# Editing a minibinder against a NUDIX domain-containing protein

The target was a NUDIX domain-containing protein from a Nitrososphaerota archaeon.

Target sequence: MARKREYPMLPMVGAGALIYKGNSVLLVKRNNEPNKGKWALPGGVVKVGERVEDAARREVKEEVGLEIRLEGLLDVLDDIHYDGKGRVLYHYVLVSYLASSQGGKVKLNGESEEYEWFSPTEVRSIFATDNTKKVVQRYLDRPR

Starting binder sequence: EDEDEEDEDEEQLQAFFQILLQIFKEEGLSEETLRKIFEAAFASLGQQGKPDLVDEYYRLMMKELNQ

The two are predicted to dock like this:
């Protein structure tokens, strides 16, 4: 039975990647709530029994068609949305890896209608999720 | 509401807990971040009226943090 998304008993775990190529990072525009219409990292829900890094690679390949090499964890952030009465409407824990593209062209699978390669610094000023902005800032702040 | 729903919820809770602890141990997740994530999840469990599970998982988290 599918996990209830609204008013969940437990957070759902999402895994995704900040994929860089040169001085650019890949974002996709979300088609579904929460955060519909905002730019975000490609990624999706971790399945029961699936390792988080495997989920990240799987979701990236399914969503944007790229093979990636994971280069370490960037951040783990809550994504909590409340209703008008202060109840938790959505709760996700988002696990974000740094990844390099191993080649190929972006090919969307319909879960997102748009993609774009942004400079990391411009992400602060686009219509992106707060967590995306934090993850990209973490990328900018990491030792090289 | 029935047996199947509760079994699925417990399985998802185990998976959630193990995923985050694995990341903490293997990927360098900060203790502060882990505490914040578990505290928010514990609030969600309390909202669903499951305080015994909250206490159980809080104890397990503290055990893993204090190894």
């Amino acid at each position: 039975m599918a996990r209830k998304r609204e008013y969940p008993m437990l957070p759902m775990v999402g895994a995704g990647a900040l994929i860089y190529k040169g001085n650019s990072v890949l974002l996709v525009k979300r088609n579904n709530e929460p955060n519909k219409g905002k730019w975000a990292l490609p990624g999706g829900v971790v399945k029961v029994g699936e390792r988080v890094e495997d989920a990240a690679r799987r979701e990236v390949k399914e969503e944007v068609g790229l093979e990636i090499r994971l280069e370490g964890l960037l951040d783990v952030l809550d994504d909590i949305h409340y209703d008008g009465k202060g109840r938790v409407l959505y709760h996700y824990v988002l696990v974000s890896y740094l990844a390099s593209s191993q080649g190929g062209k972006v090919k969307l699978n319909g879960e997102s209608e748009e993609y774009e390669w942004f400079s990391p610094t411009e992400v602060r000023s686009i219509f992106a999720t707060d967590n995306t902005k934090k993850v990209v800032q973490r990328y900018l702040d990491r030792p090289r | 509401e029935d047996e199947d729903e509760e079994d699925e919820d417990e399985e998802q809770l185990q998976a959630f807990f193990q995923i985050l602890l694995q990341i903490f141990k293997e990927e360098g997740l900060s203790e502060e971040t882990l505490r914040k994530i578990f505290e928010a999840a514990f609030a969600s469990l309390g909202q669903q009226g499951k305080p015994d599970l909250v206490d159980e998982y809080y104890r397990l988290m503290m055990k893993e943090l204090n190894q």

Every structure and binding outcome below is a prediction drawn from a modeled interface, not a measurement.

## E27Q/F38L

E27Q/F38L was predicted to be favorable for binding. In the binder's loop, E27 had rested against target L73. Q27 kept that contact, reached target Y97, and hydrogen-bonded to both Y97 and target E53. An amide can donate a hydrogen bond to a carboxylate, whereas a second carboxylate would repel it, which may explain the gain. Position 38, in helix 2, made no steady target contact with either side chain, but the edits were not tested separately. The mutant became the baseline.

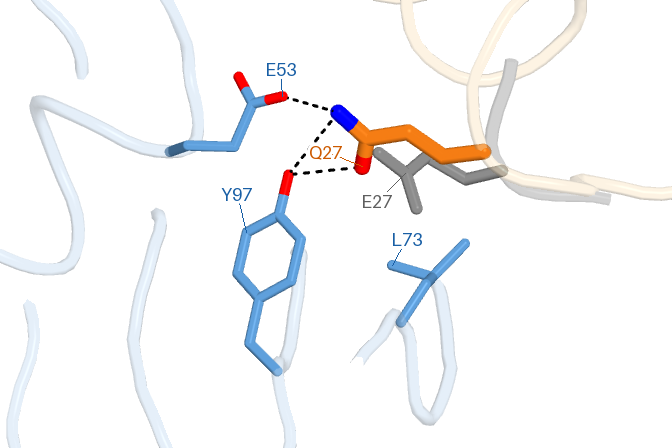
E27Q near target E53, L73 and Y97, with the old side chain gray, the new one orange and target residues blue. Each close-up shows one of several predicted models, with close polar atoms joined by dashes; only those that persist from model to model count as bonds in the text.

## Q22K/I37L

With Q22K/I37L introduced, the predicted affinity fell sharply. Binder Q22, in helix 1, had touched target R51 and hydrogen-bonded to E53, while I37, in helix 2, lay across the target's strand residues V76, L77, D78 and V93. The mutant could not be placed reliably, so its contacts were unknown. Lysine may have been repelled by R51, but this pair alone could not single out either edit. The baseline stayed.

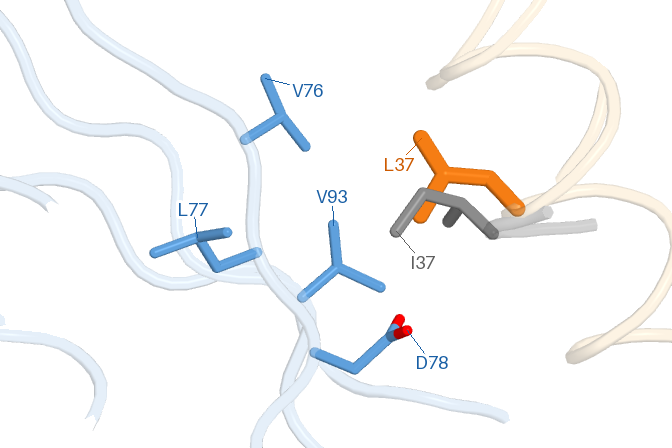
I37L near target V76, L77, D78 and V93.

## E11K/F16L

For this binder, E11K/F16L was predicted to hinder binding severely. Both positions lay in helix 1, where E11 had no lasting target contact and F16 covered target P11, V13 and V93. No dependable complex emerged. The smaller leucine may have underfilled this hydrophobic patch, although the charge reversal could also have contributed. Neither edit was kept.

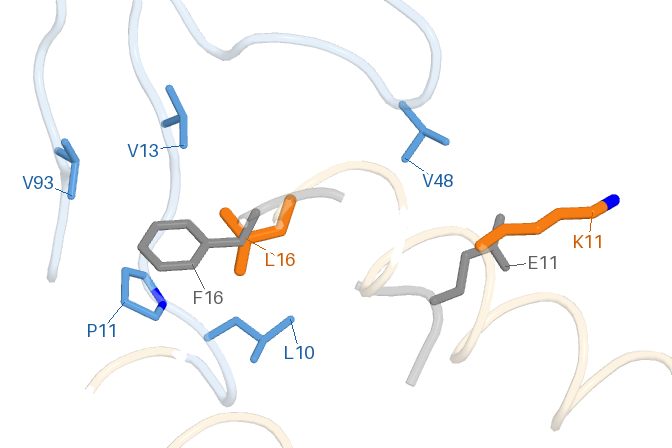
F16L and E11K, with target L10, P11, V13, V48 and V93.

## I23R

I23R was strongly unfavorable in the prediction and was discarded. Binder I23, in helix 1, had nestled among target V52, L73 and V95. The mutant's position on the target was uncertain, but a long, charged side chain would probably be costly to bury among these nonpolar residues.

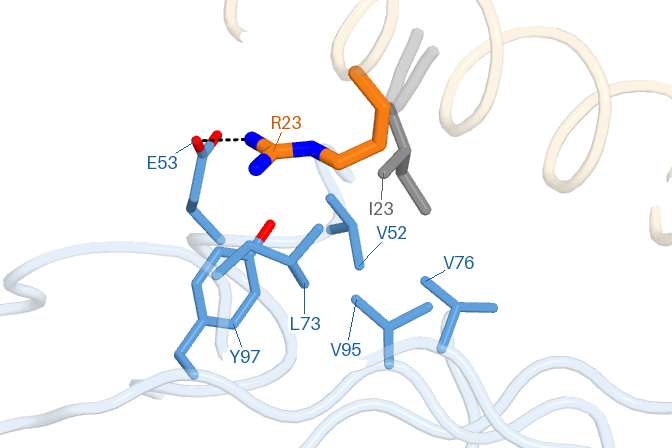
I23R near target V52, E53, L73, V76, V95 and Y97.

## Q22V/Q27L

With Q22V/Q27L introduced, the computed affinity dropped steeply, and no binding arrangement was convincing. Both binder glutamines had hydrogen-bonded to target E53, and Q27 also to target Y97. Valine and leucine side chains cannot form such bonds, so the pair probably deprived this polar site of its partners. Both glutamines remained in the baseline.

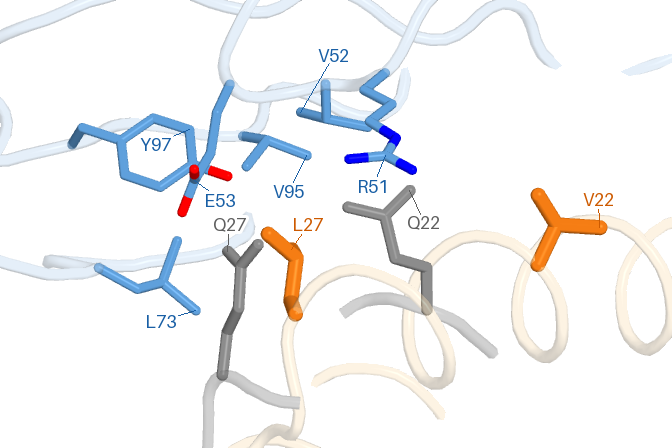
Q27L and Q22V near target R51, V52, E53, L73, V95 and Y97.

## E26Q/S44R

E26Q/S44R was expected to hinder binding greatly and was dropped. Binder E26, in helix 1, had formed a salt bridge with target R51, despite lying near the like charge of E53. Binder S44, in helix 2, had only grazed target P8, M9 and H91. The mutant gave no trustworthy complex. Loss of the salt bridge, crowding by the arginine, or both could have been responsible.

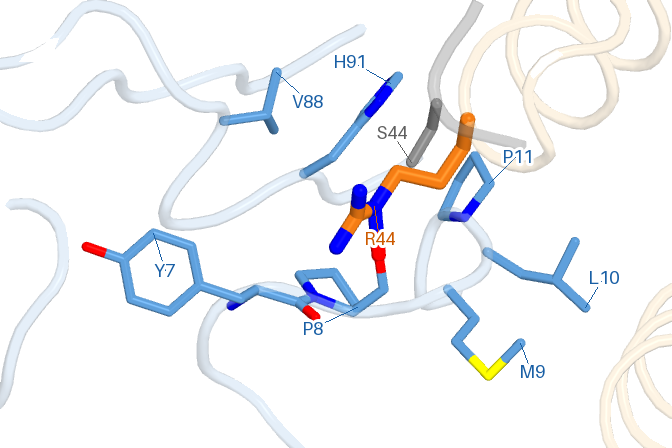
S44R near target Y7, P8, M9, L10, P11, V88 and H91.

## F16I

F16I was predicted to be highly unfavorable, leaving the baseline unchanged. The binder lost the ring that had lain against target P11, V13 and V93, and could no longer be positioned with confidence. Because isoleucine is also hydrophobic, this single edit suggested that the patch depended on the size and flat shape of phenylalanine.

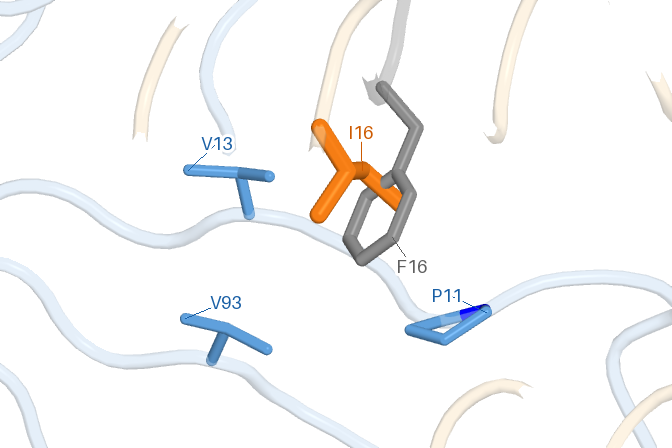
F16I near target P11, V13 and V93.

## S44T

With S44T introduced, the predicted affinity rose sharply. Where the binder's serine had skimmed the surface, threonine settled against target P8 and L10 and hydrogen-bonded to target H91. Threonine retains the hydroxyl and adds a methyl group, which plausibly filled a small gap while orienting the hydroxyl toward the histidine. The baseline now carried E27Q/F38L/S44T.

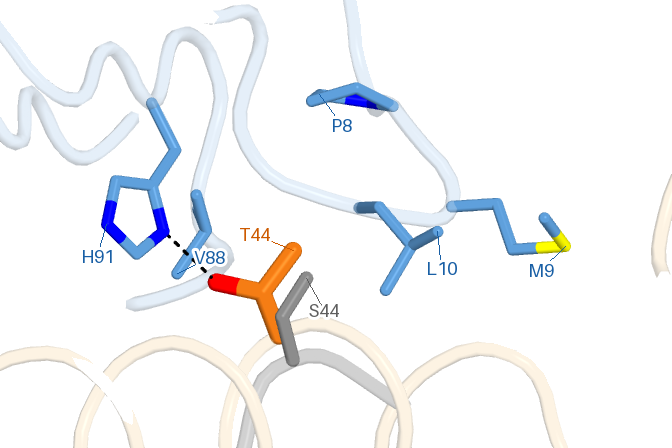
S44T near target P8, M9, L10, V88 and H91.

## F16S/Q22E

For this binder, F16S/Q22E was predicted to be very damaging, and it was set aside. Serine removed the ring that had covered target P11, V13 and V93, while glutamate put a negative charge where Q22 had hydrogen-bonded to target E53. Either could account for the failure to obtain a reliable complex.

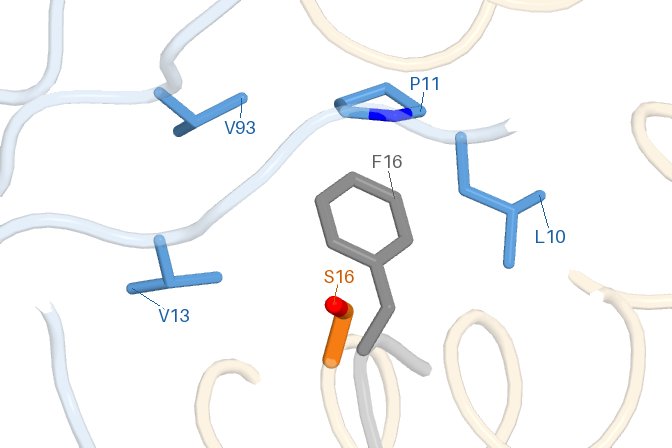
F16S near target L10, P11, V13 and V93.

## I37L

I37L alone had essentially no effect on predicted binding and was not adopted. The binder's leucine touched target V76, L77 and V93, just as isoleucine had. Elsewhere, binder Q22 lost its bond to target E53 and binder I23 its contact with target L73, at no evident net cost. This tolerance suggested that Q22K had driven the earlier Q22K/I37L loss, although the baseline had since changed.

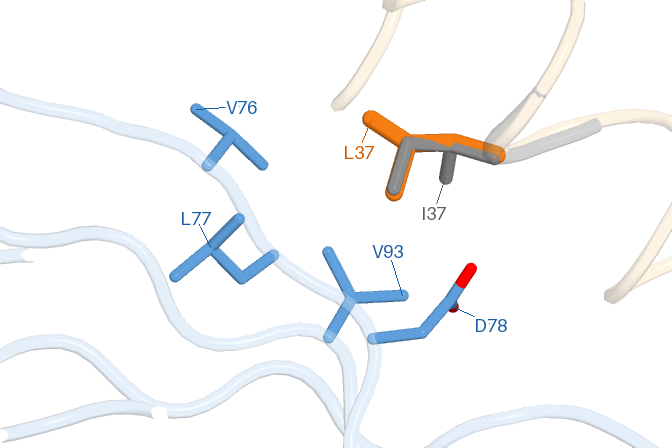
I37L near target V76, L77, D78 and V93.

## Q22E/T44Q

With Q22E/T44Q introduced, the modeled affinity fell a long way, and the binder's placement became doubtful. Glutamate again replaced a hydrogen-bond partner of target E53 with a like charge. The longer glutamine may also have fitted poorly where binder T44 had met target P8, L10 and H91. The two effects could not be separated, and the baseline stood.

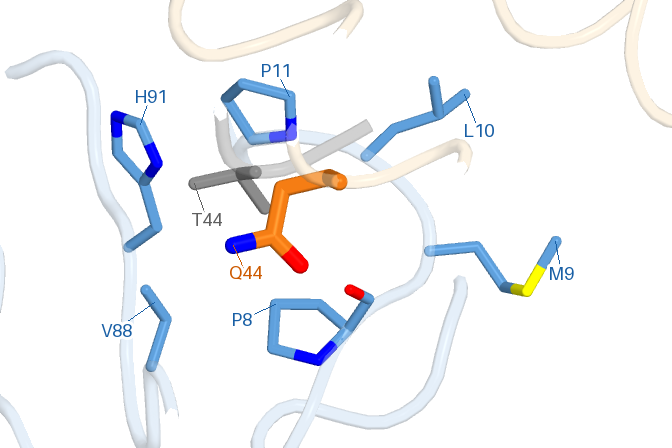
T44Q near target P8, M9, L10, P11, V88 and H91.

## F16W/I23Q

F16W/I23Q was predicted to hinder binding badly and was not retained. No credible bound arrangement was found. Tryptophan preserved aromatic character but may have been too bulky for target P11, V13 and V93, while glutamine brought a polar group to where binder I23 had touched target L73 and V95. Neither edit was tested alone.

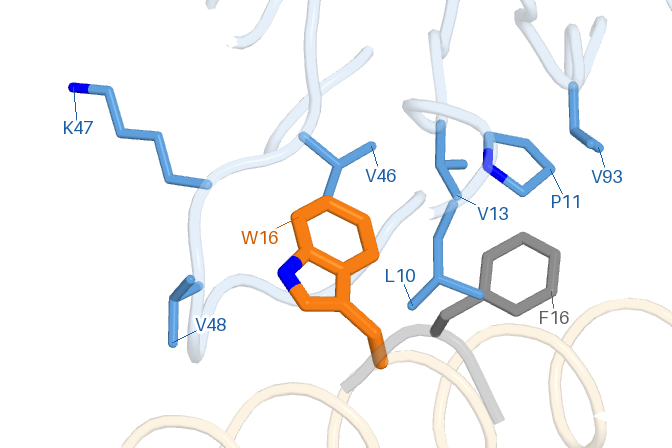
F16W, with the mutant laid onto the earlier design's pose, near target L10, P11, V13, V46, K47, V48 and V93.

## L45S

L45S was unfavorable in the prediction. Binder L45, in helix 2, had leaned on target M9 and L10, which serine only brushed. Binder I23 and I37 also lost contact with target L73 and L77, respectively, and binder Q47 lost its hydrogen bond to the backbone of target V88. A large nonpolar side chain here apparently helped seat the binder, and the baseline kept leucine.

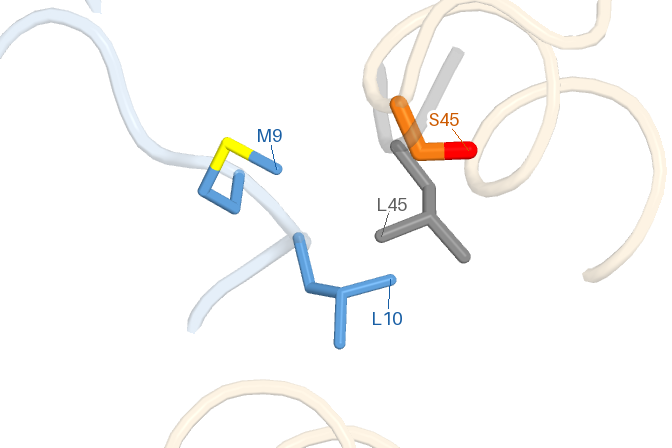
L45S near target M9 and L10.

## A40N

With A40N introduced, the predicted affinity rose. Binder A40, in helix 2, had scarcely reached target D78, I80 and H91. Asparagine extended far enough to lie against D78 and I80 and donate a hydrogen bond to D78, the likely source of the gain. Binder Y57 also picked up target L10, while binder F16, I23 and L45 lost contact with target V93, L73 and L10, respectively. A40N joined the baseline.

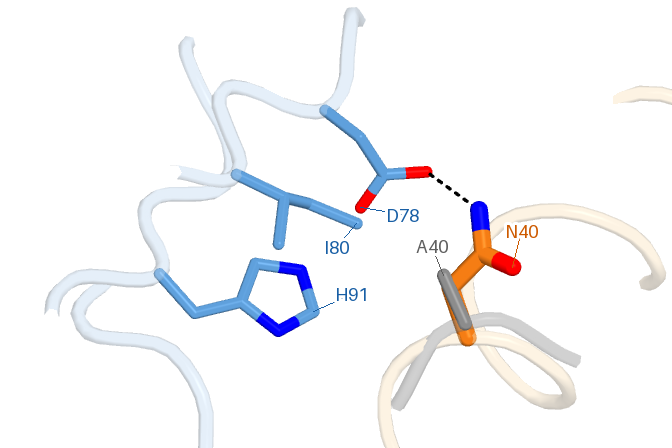
A40N near target D78, I80 and H91.

## F16M/L45N

For this binder, F16M/L45N was predicted to weaken binding drastically, and it was rejected. Binder F16 had contacted target L10, P11 and V13, while L45 had rested on target M9, with a hydrogen bond between their backbones. The mutant's complex was too uncertain to interpret. Flexible methionine may have substituted poorly for the ring, and polar asparagine for the leucine.

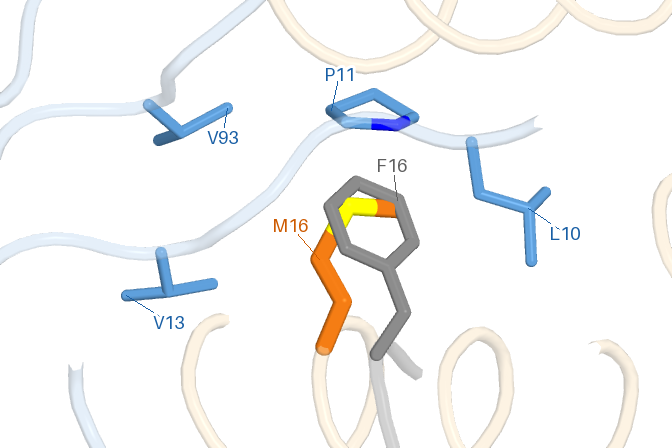
F16M near target L10, P11, V13 and V93.

## L13V

L13V was predicted to be unfavorable and was not carried forward. In binder helix 1, valine still touched target L10, as leucine had. Binder F16 regained target V93, while binder L53, in helix 3, lost target M9. These shifts did not clearly explain the decline, though valine's shorter reach and lower helix propensity may have mattered.

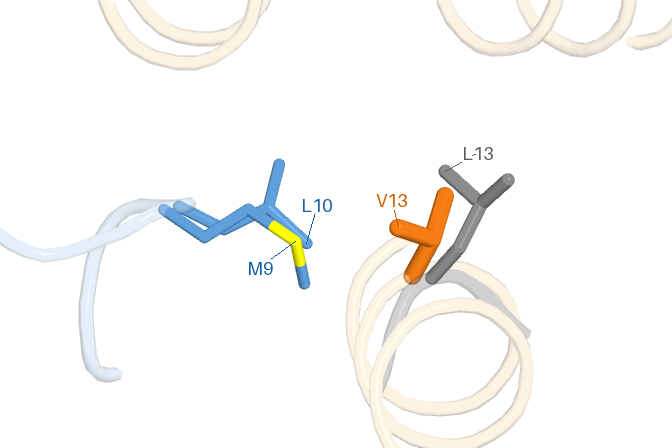
L13V near target M9 and L10.

## The final design

The best design carried E27Q/F38L/A40N/S44T. It was predicted to bind far better than the starting binder, and its interface was modeled with confidence.

Final binder sequence: EDEDEEDEDEEQLQAFFQILLQIFKEQGLSEETLRKILENAFATLGQQGKPDLVDEYYRLMMKELNQ

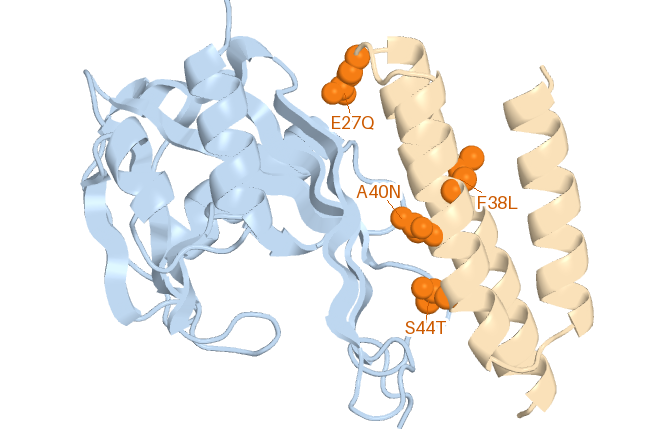
The whole final complex, with the target pale blue, the binder pale orange and side chains that differ from the start as orange spheres.

## What the predictions favor against this target

The predictions favored a closely fitted hydrophobic core. Binder F16 covered target L10, P11 and V13, and I23 met target V52 and V95. Leucines at binder positions 13 and 45 lay against target L10 and M9, while position 37 accepted isoleucine or leucine against target V76 and V93.

Around this core, they favored neutral hydrogen-bonding side chains on the binder: Q22 and Q27 toward target E53, N40 toward target D78, and the compact T44 toward target H91. Binder E26 supplied a salt bridge to target R51, though its value was never isolated.

The changes to avoid were replacing binder F16, putting a charged or polar residue at 23, and shrinking L13 or L45. Mutants that replaced Q22 or placed a long side chain at 44 also had poor predicted binding, but always carried a second edit, so those cautions were less certain.